The target is a thioredoxin-dependent peroxiredoxin from unclassified Halobacteriales.

Target sequence: MLSEGDTAPDFVLPGTDGDEIGLFALADALEQGPAVIAFYRFDFHPACTDQVCAIRDLEWFEFMAGTRTVAISTDSAFSHRAFAREHDIDFPLLSDDTGTVSDTYGVLSDGVADHGLVSNRATFVVDTDWTVRYAWAADDLDDKPDLRPVKRTLESMA

Starting nanobody, numbered sequentially like the target: EVQLQASGGGLVQPGGSLRLSCAASGIDVSRVTMSWYRQAPGKQREVVATIRRIGIEGYQDSVEGRFTISRDMAKNTVYLQMNSLKPEDTAVYFCNAVRYSLRLASYWGQGTQVTVSS

All structures and outcomes here are computed rather than measured, so real binding may differ.

Do lysine in place of the binder's Arg52 and glutamine in place of Gly58 improve predicted affinity? In CDR2, Arg52 forms a salt bridge with target Asp90 and a hydrogen bond to the target's Arg56 backbone, while Gly58 grazes target Phe61. No, predicted affinity is far poorer, and no reliable pose emerges. Lysine keeps the charge but may be unable to make both of arginine's links, though glutamine could also be responsible.

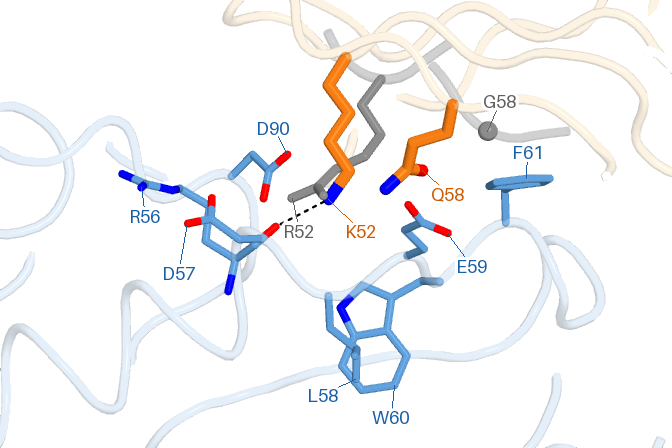
Lys52 and Gln58 with target Arg56, Phe61 and Asp90; old side chains are gray, new ones orange and target residues blue. Dashes in these pictures mark polar contacts in a single prediction; the discussion ignores those that don't recur across predictions.

Would threonine in place of Arg52, with leucine in place of Tyr100, be expected to raise or lower binding? Tyr100, in CDR3, rests against target Arg68. They are predicted to lower it sharply, again leaving no dependable pose. Both designs lacking Arg52 fare badly, which suggests it is an anchor, although neither changes it alone.

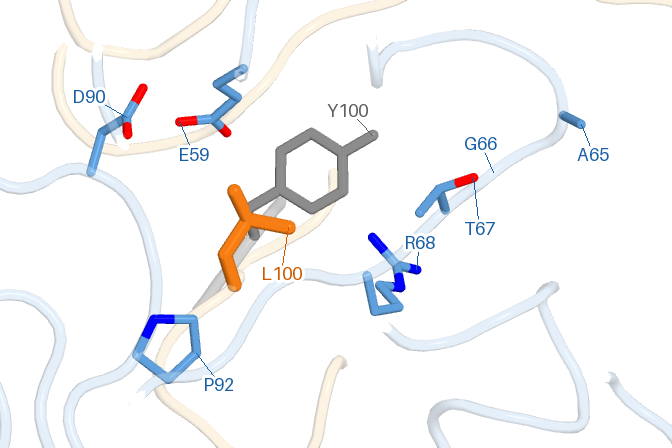
Leucine in place of Tyr100, with target Arg68, Asp90 and Pro92.

Are asparagine in place of Tyr100 and glycine in place of Ser101 harmful or helpful? Beside Tyr100, Ser101 hydrogen-bonds through its backbone to target Arg68. Helpful, in the prediction, making this the best design so far. Asn100 hydrogen-bonds to the target's Arg68 and Asp90 backbone, and Gly101 keeps the backbone bond. Binder Ile54 gains contact with target Asp88, while Arg53 loses its salt bridge to target Asp17. A compact polar group may suit this charged patch better than a ring, but the substitutions share the credit.

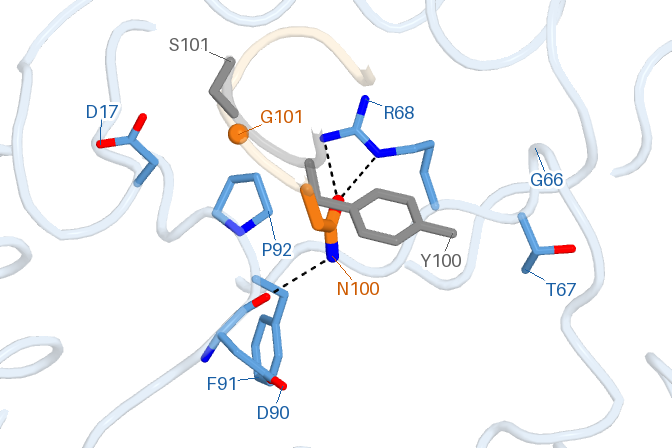
Asn100 and Gly101 with target Asp17, Arg68 and Asp90.

If glutamate in place of Arg53 and valine in place of Gly101 were the only differences, would predicted binding stay the same? Arg53, in CDR2, lies against target Asp90 and bonds to the target's Ile89 backbone, while Gly101 holds target Arg68. No, it is expected to decrease. Val101 keeps the backbone bond, but Glu53 makes no lasting contact and Ile54 leaves target Asp88. Repulsion between glutamate and the target's aspartates is plausible, though valine may contribute.

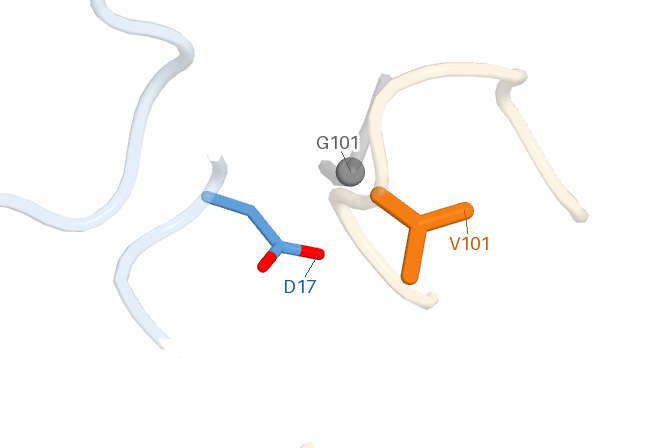
Valine in place of Gly101, with target Asp17.

What is the computed binding outcome of histidine in place of Gly101, whose backbone bonds to target Arg68? No meaningful shift is predicted. His101 only brushes the target's Asp17, Glu20, Arg68 and Pro92, and Asn100 loses its bond to Arg68. Binder Leu102 gains packing against target Pro92, perhaps compensating. Glycine stays.

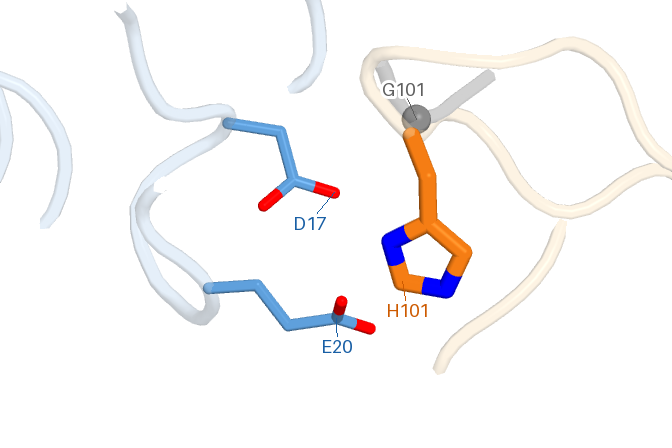
Histidine in place of Gly101, with target Asp17 and Glu20.

Which way does lysine in place of Leu102 shift modelled affinity? This CDR3 leucine sits on the target's Gly15, Thr16 and Gly22. Neither way: predicted affinity is about the same, and leucine stays. Lys102 lies against target Glu20 and pairs backbone to backbone with target Leu23. Asn100 and Gly101 lose their bonds to target Arg68, but Asn100 finds target Asp17. Lysine's long, positively charged side chain may suit these acidic surroundings enough to offset the losses.

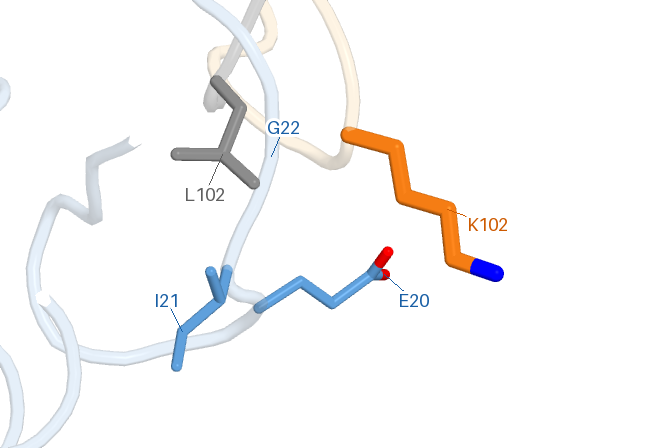
Lysine in place of Leu102 with target Glu20, Ile21 and Gly22, the old binder overlaid on the new pose.

Does proline in place of Tyr59, a CDR2 residue that only skims target Phe61, give better computed affinity than the best design so far? No, predicted affinity is poorer. Pro59 makes no steady contact, but so small a loss hardly explains the result. Proline may disturb the binder's own backbone.

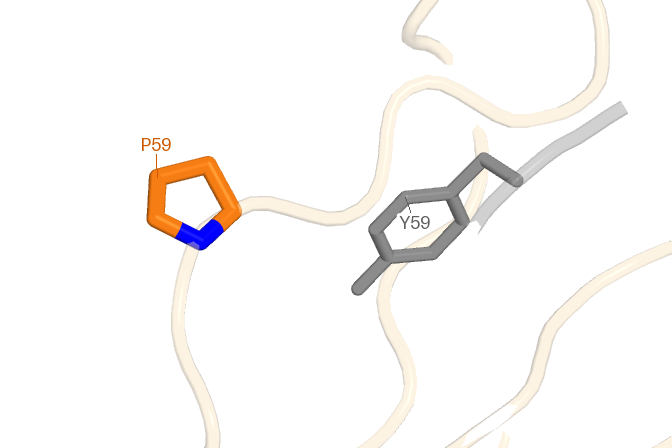
Proline in place of Tyr59, the old binder overlaid on the new pose, with no target residue near enough to draw.

Would aspartate in place of Thr33, a CDR1 residue with no steady target contact, be expected to raise or lower binding? Raise it, the prediction says, and this becomes the best design so far. Asp33 and binder Thr50 both settle against target Met64, and Arg53 trades its bond to the target's Ile89 backbone for one to the Asp90 backbone. Asp33 also sits near the like charge of target Asp90. The added packing may outweigh that repulsion, or the binder's CDR2 arginines may soften it.

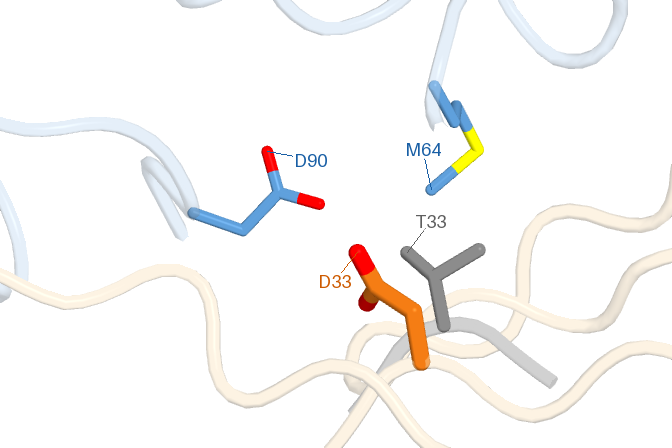
Aspartate in place of Thr33, with target Met64 and Asp90.

Are aspartate in place of Ile56 and threonine in place of Leu102 harmful or helpful? Ile56, in CDR2, lightly touches the target's Arg56 and Asp57, while Leu102 covers its Gly15, Thr16 and Gly22. The pair is predicted to be very harmful. Asp56 makes no steady contact, though Thr102 packs against target Gly15, Gly22, Leu23 and Phe24. Arg53 regains its salt bridge to target Asp17, but Arg31 loses one to target Asp19, and the packing on target Met64 disappears. Another acid near target Asp57 may be unwelcome, but the two effects cannot be separated.

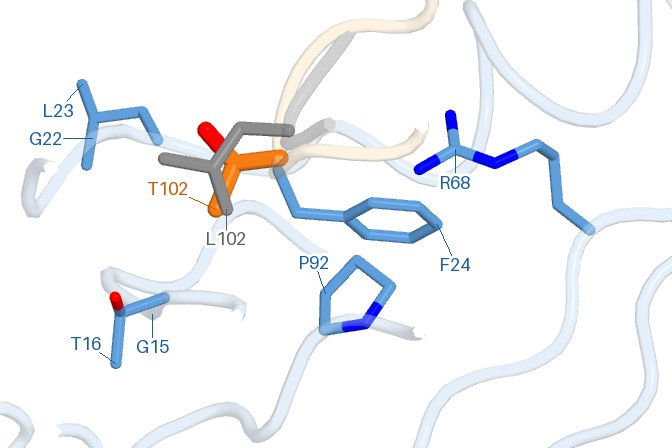
Threonine in place of Leu102, with target Gly15, Thr16, Gly22, Leu23 and Phe24.

With asparagine in place of Leu102 and tyrosine in place of Arg103, would modelled binding stay the same? Leu102 rests on the target's strands around Gly15 and Gly22, while Arg103 hardly reaches target Arg68. No, it is expected to fall steeply, with no trustworthy pose. Asparagine may be too polar for leucine's spot, though tyrosine's part is unknown.

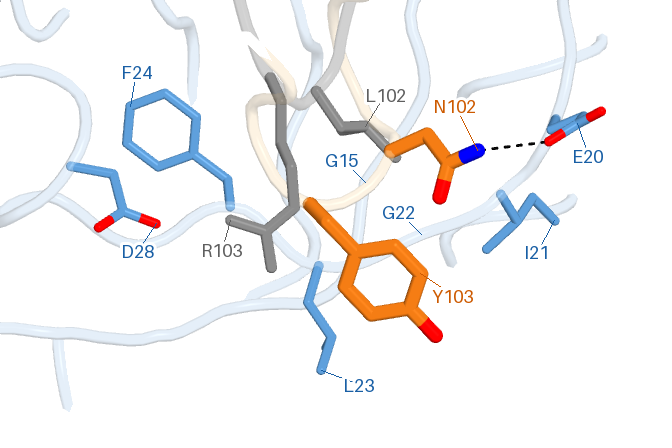
Asn102 and Tyr103 with target Gly15, Gly22, Phe24 and Asp28.

What comes of tyrosine in place of Arg53 together with asparagine in place of Leu102? Arg53 now bonds to the backbones of target Asp17 and Asp90, and Leu102 still covers target Gly15, Thr16 and Gly22. A large reduction in binding is predicted, without a settled pose. Two interface residues change at once, so either could be the cause.

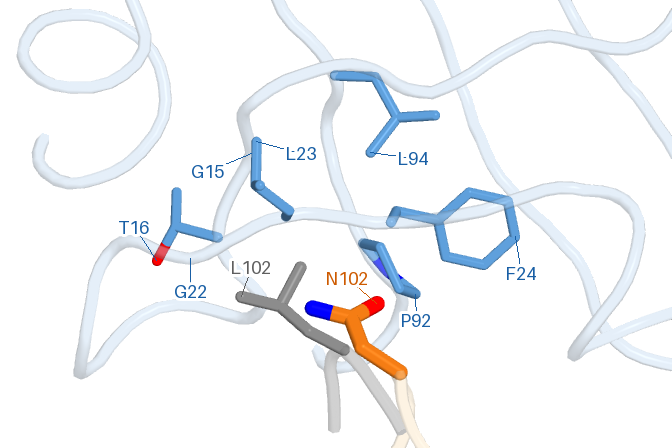
Asparagine in place of Leu102, with target Gly15, Thr16, Gly22 and Phe24.

In which direction do threonine in place of Gly58 and asparagine in place of Tyr59 move predicted affinity? Both old residues graze target Phe61, and Tyr59 also skims target Glu59. Downward: affinity is expected to drop a long way. Neither new residue holds the target, and the pose shifts. Arg53 gains a salt bridge to target Asp90, but Asp33 leaves target Met64 and framework Val47 leaves target Phe61. As the proline design hinted, this stretch may matter mainly for the binder's shape.

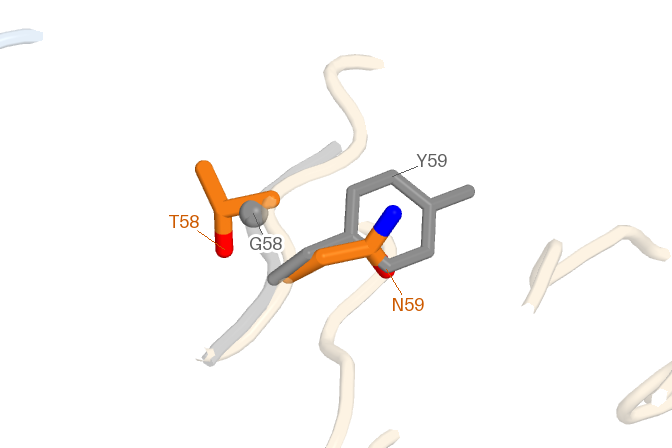
Thr58 and Asn59, the old binder overlaid on the new pose, with no target residue near enough to draw.

Does glutamine in place of Leu102, on its own, improve computed affinity? The leucine's partners remain target Gly15, Thr16 and Gly22. No, predicted affinity is far poorer, and no convincing pose is found. A neutral amide seems a poor replacement for hydrophobic packing here, consistent with both asparagine designs. Lysine may have been tolerated because it found another arrangement beside target Glu20.

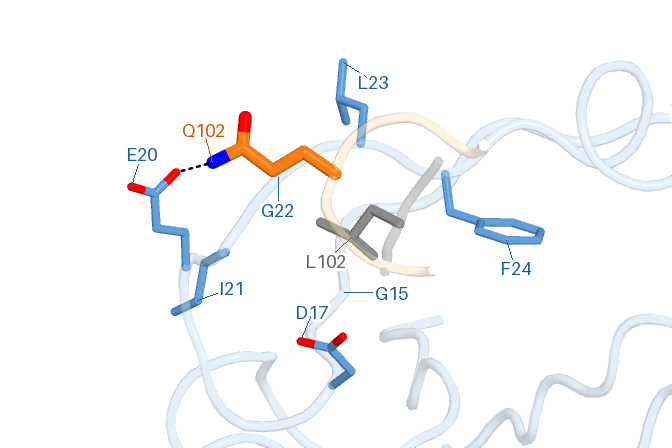
Glutamine in place of Leu102, with target Gly15, Glu20, Gly22 and Phe24.

Would proline in place of Leu102 and arginine in place of Leu104 be expected to raise or lower binding? Leu102 occupies the patch around target Gly15, and Leu104 leans on target Gln32 and Arg68. They are predicted to raise it, giving a new best design so far. Pro102 keeps leucine's partners and adds target Leu23 and Phe24. Arg104 bonds to the target's Ala65 backbone and packs against its Arg68 despite their like charges. Framework Tyr37 gains contact with target Ala65 and Arg53 regains its salt bridge to target Asp17, though Asp33 leaves target Met64. Proline may stiffen the loop while staying nonpolar, but neither substitution is tested alone.

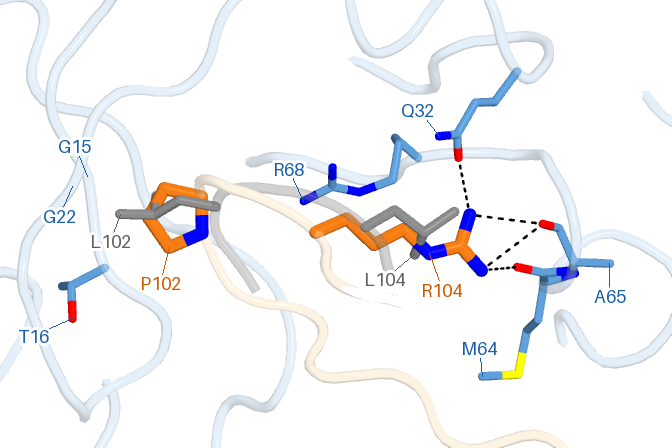
Pro102 and Arg104 with target Gly15, Thr16, Gly22, Ala65 and Arg68.

Is tyrosine in place of Gly101, still bonded through its backbone to target Arg68, harmful or helpful? Very harmful, according to the prediction. Tyr101 bonds to the backbones of target Gly15, Thr16 and Gly22 and packs widely around them. However, Tyr37 leaves target Ala65, Arg53 loses its bond to target Ile89, and Asn100 now holds target Arg68 through its backbone instead. Histidine was tolerated beside Leu102, so this larger ring may be competing for Pro102's patch.

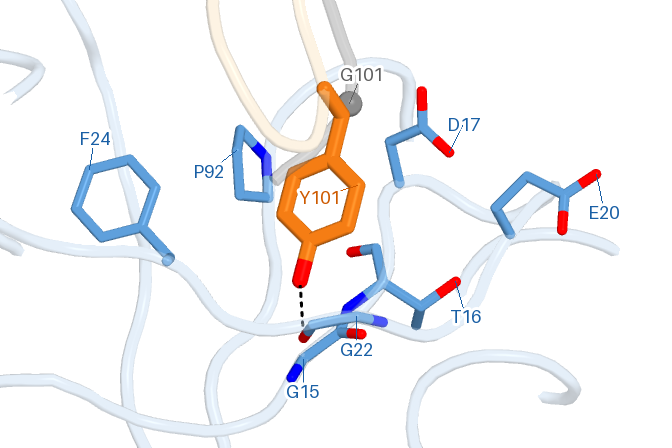
Tyrosine in place of Gly101, with target Gly15, Thr16, Gly22 and Phe24.

If tryptophan in place of Arg104 were the only difference, would predicted binding stay the same? Arg104 bonds to the target's Ala65 backbone and lies along its Arg68. No, it is expected to decrease. Trp104 packs broadly, reaching target Phe24, Val70 and Pro92 among others, but the pose shifts. Asn100 loses both hydrogen bonds and Arg53 its salt bridge to target Asp17. The bulky ring seems to gain packing at the expense of polar anchors.

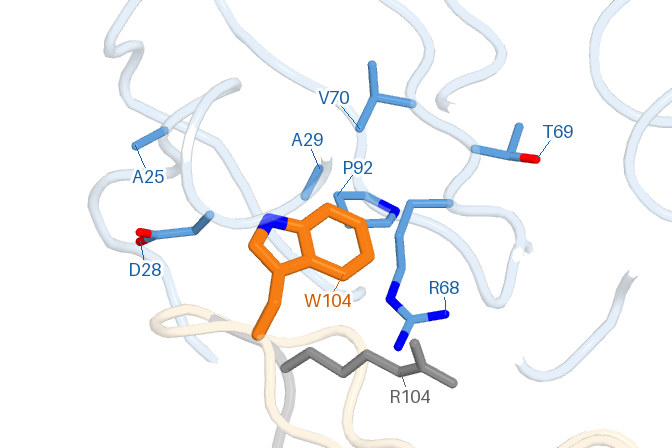
Tryptophan in place of Arg104, with target Asp28, Arg68, Val70 and Pro92.

The best design overall carries Asp33, Asn100, Gly101, Pro102 and Arg104, and is predicted to bind far better than the starting nanobody.

Its sequence: EVQLQASGGGLVQPGGSLRLSCAASGIDVSRVDMSWYRQAPGKQREVVATIRRIGIEGYQDSVEGRFTISRDMAKNTVYLQMNSLKPEDTAVYFCNAVRNGPRRASYWGQGTQVTVSS

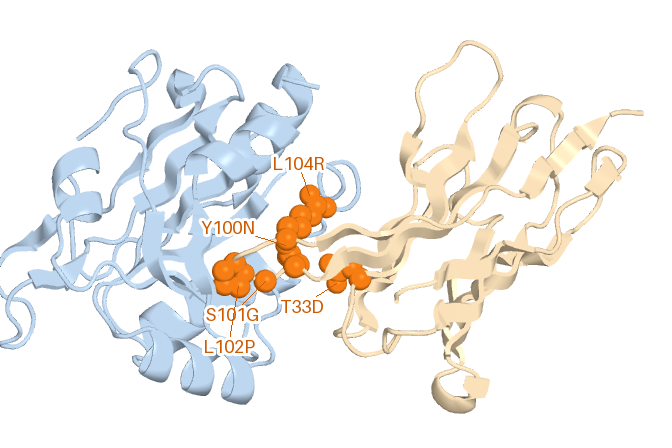
The final complex, with the target pale blue, the binder pale orange and the changed side chains as orange spheres.

For this target, the predictions favor arginines at binder positions 52 and 53, facing target Asp90 and Asp17, with Ile54 packed alongside. Around target Arg68, they favor a small hydrogen-bonding residue at 100, glycine at 101 and a long polar side chain at 104. Position 102 does best with a nonpolar residue against target Gly15 to Phe24, although lysine is tolerated. Binder Tyr37, Val47, Thr50 and Gln60 cover the target's Phe61, Met64 and Ala65, and aspartate at 33 is favored despite the nearby acid.

The predictions disfavor neutral amides at 102, tyrosine at 101, tryptophan at 104, and disturbing Gly58 and Tyr59. Much of this evidence comes from paired substitutions, but extra packing seems a poor trade when it displaces the hydrogen bonds and salt bridges already in place.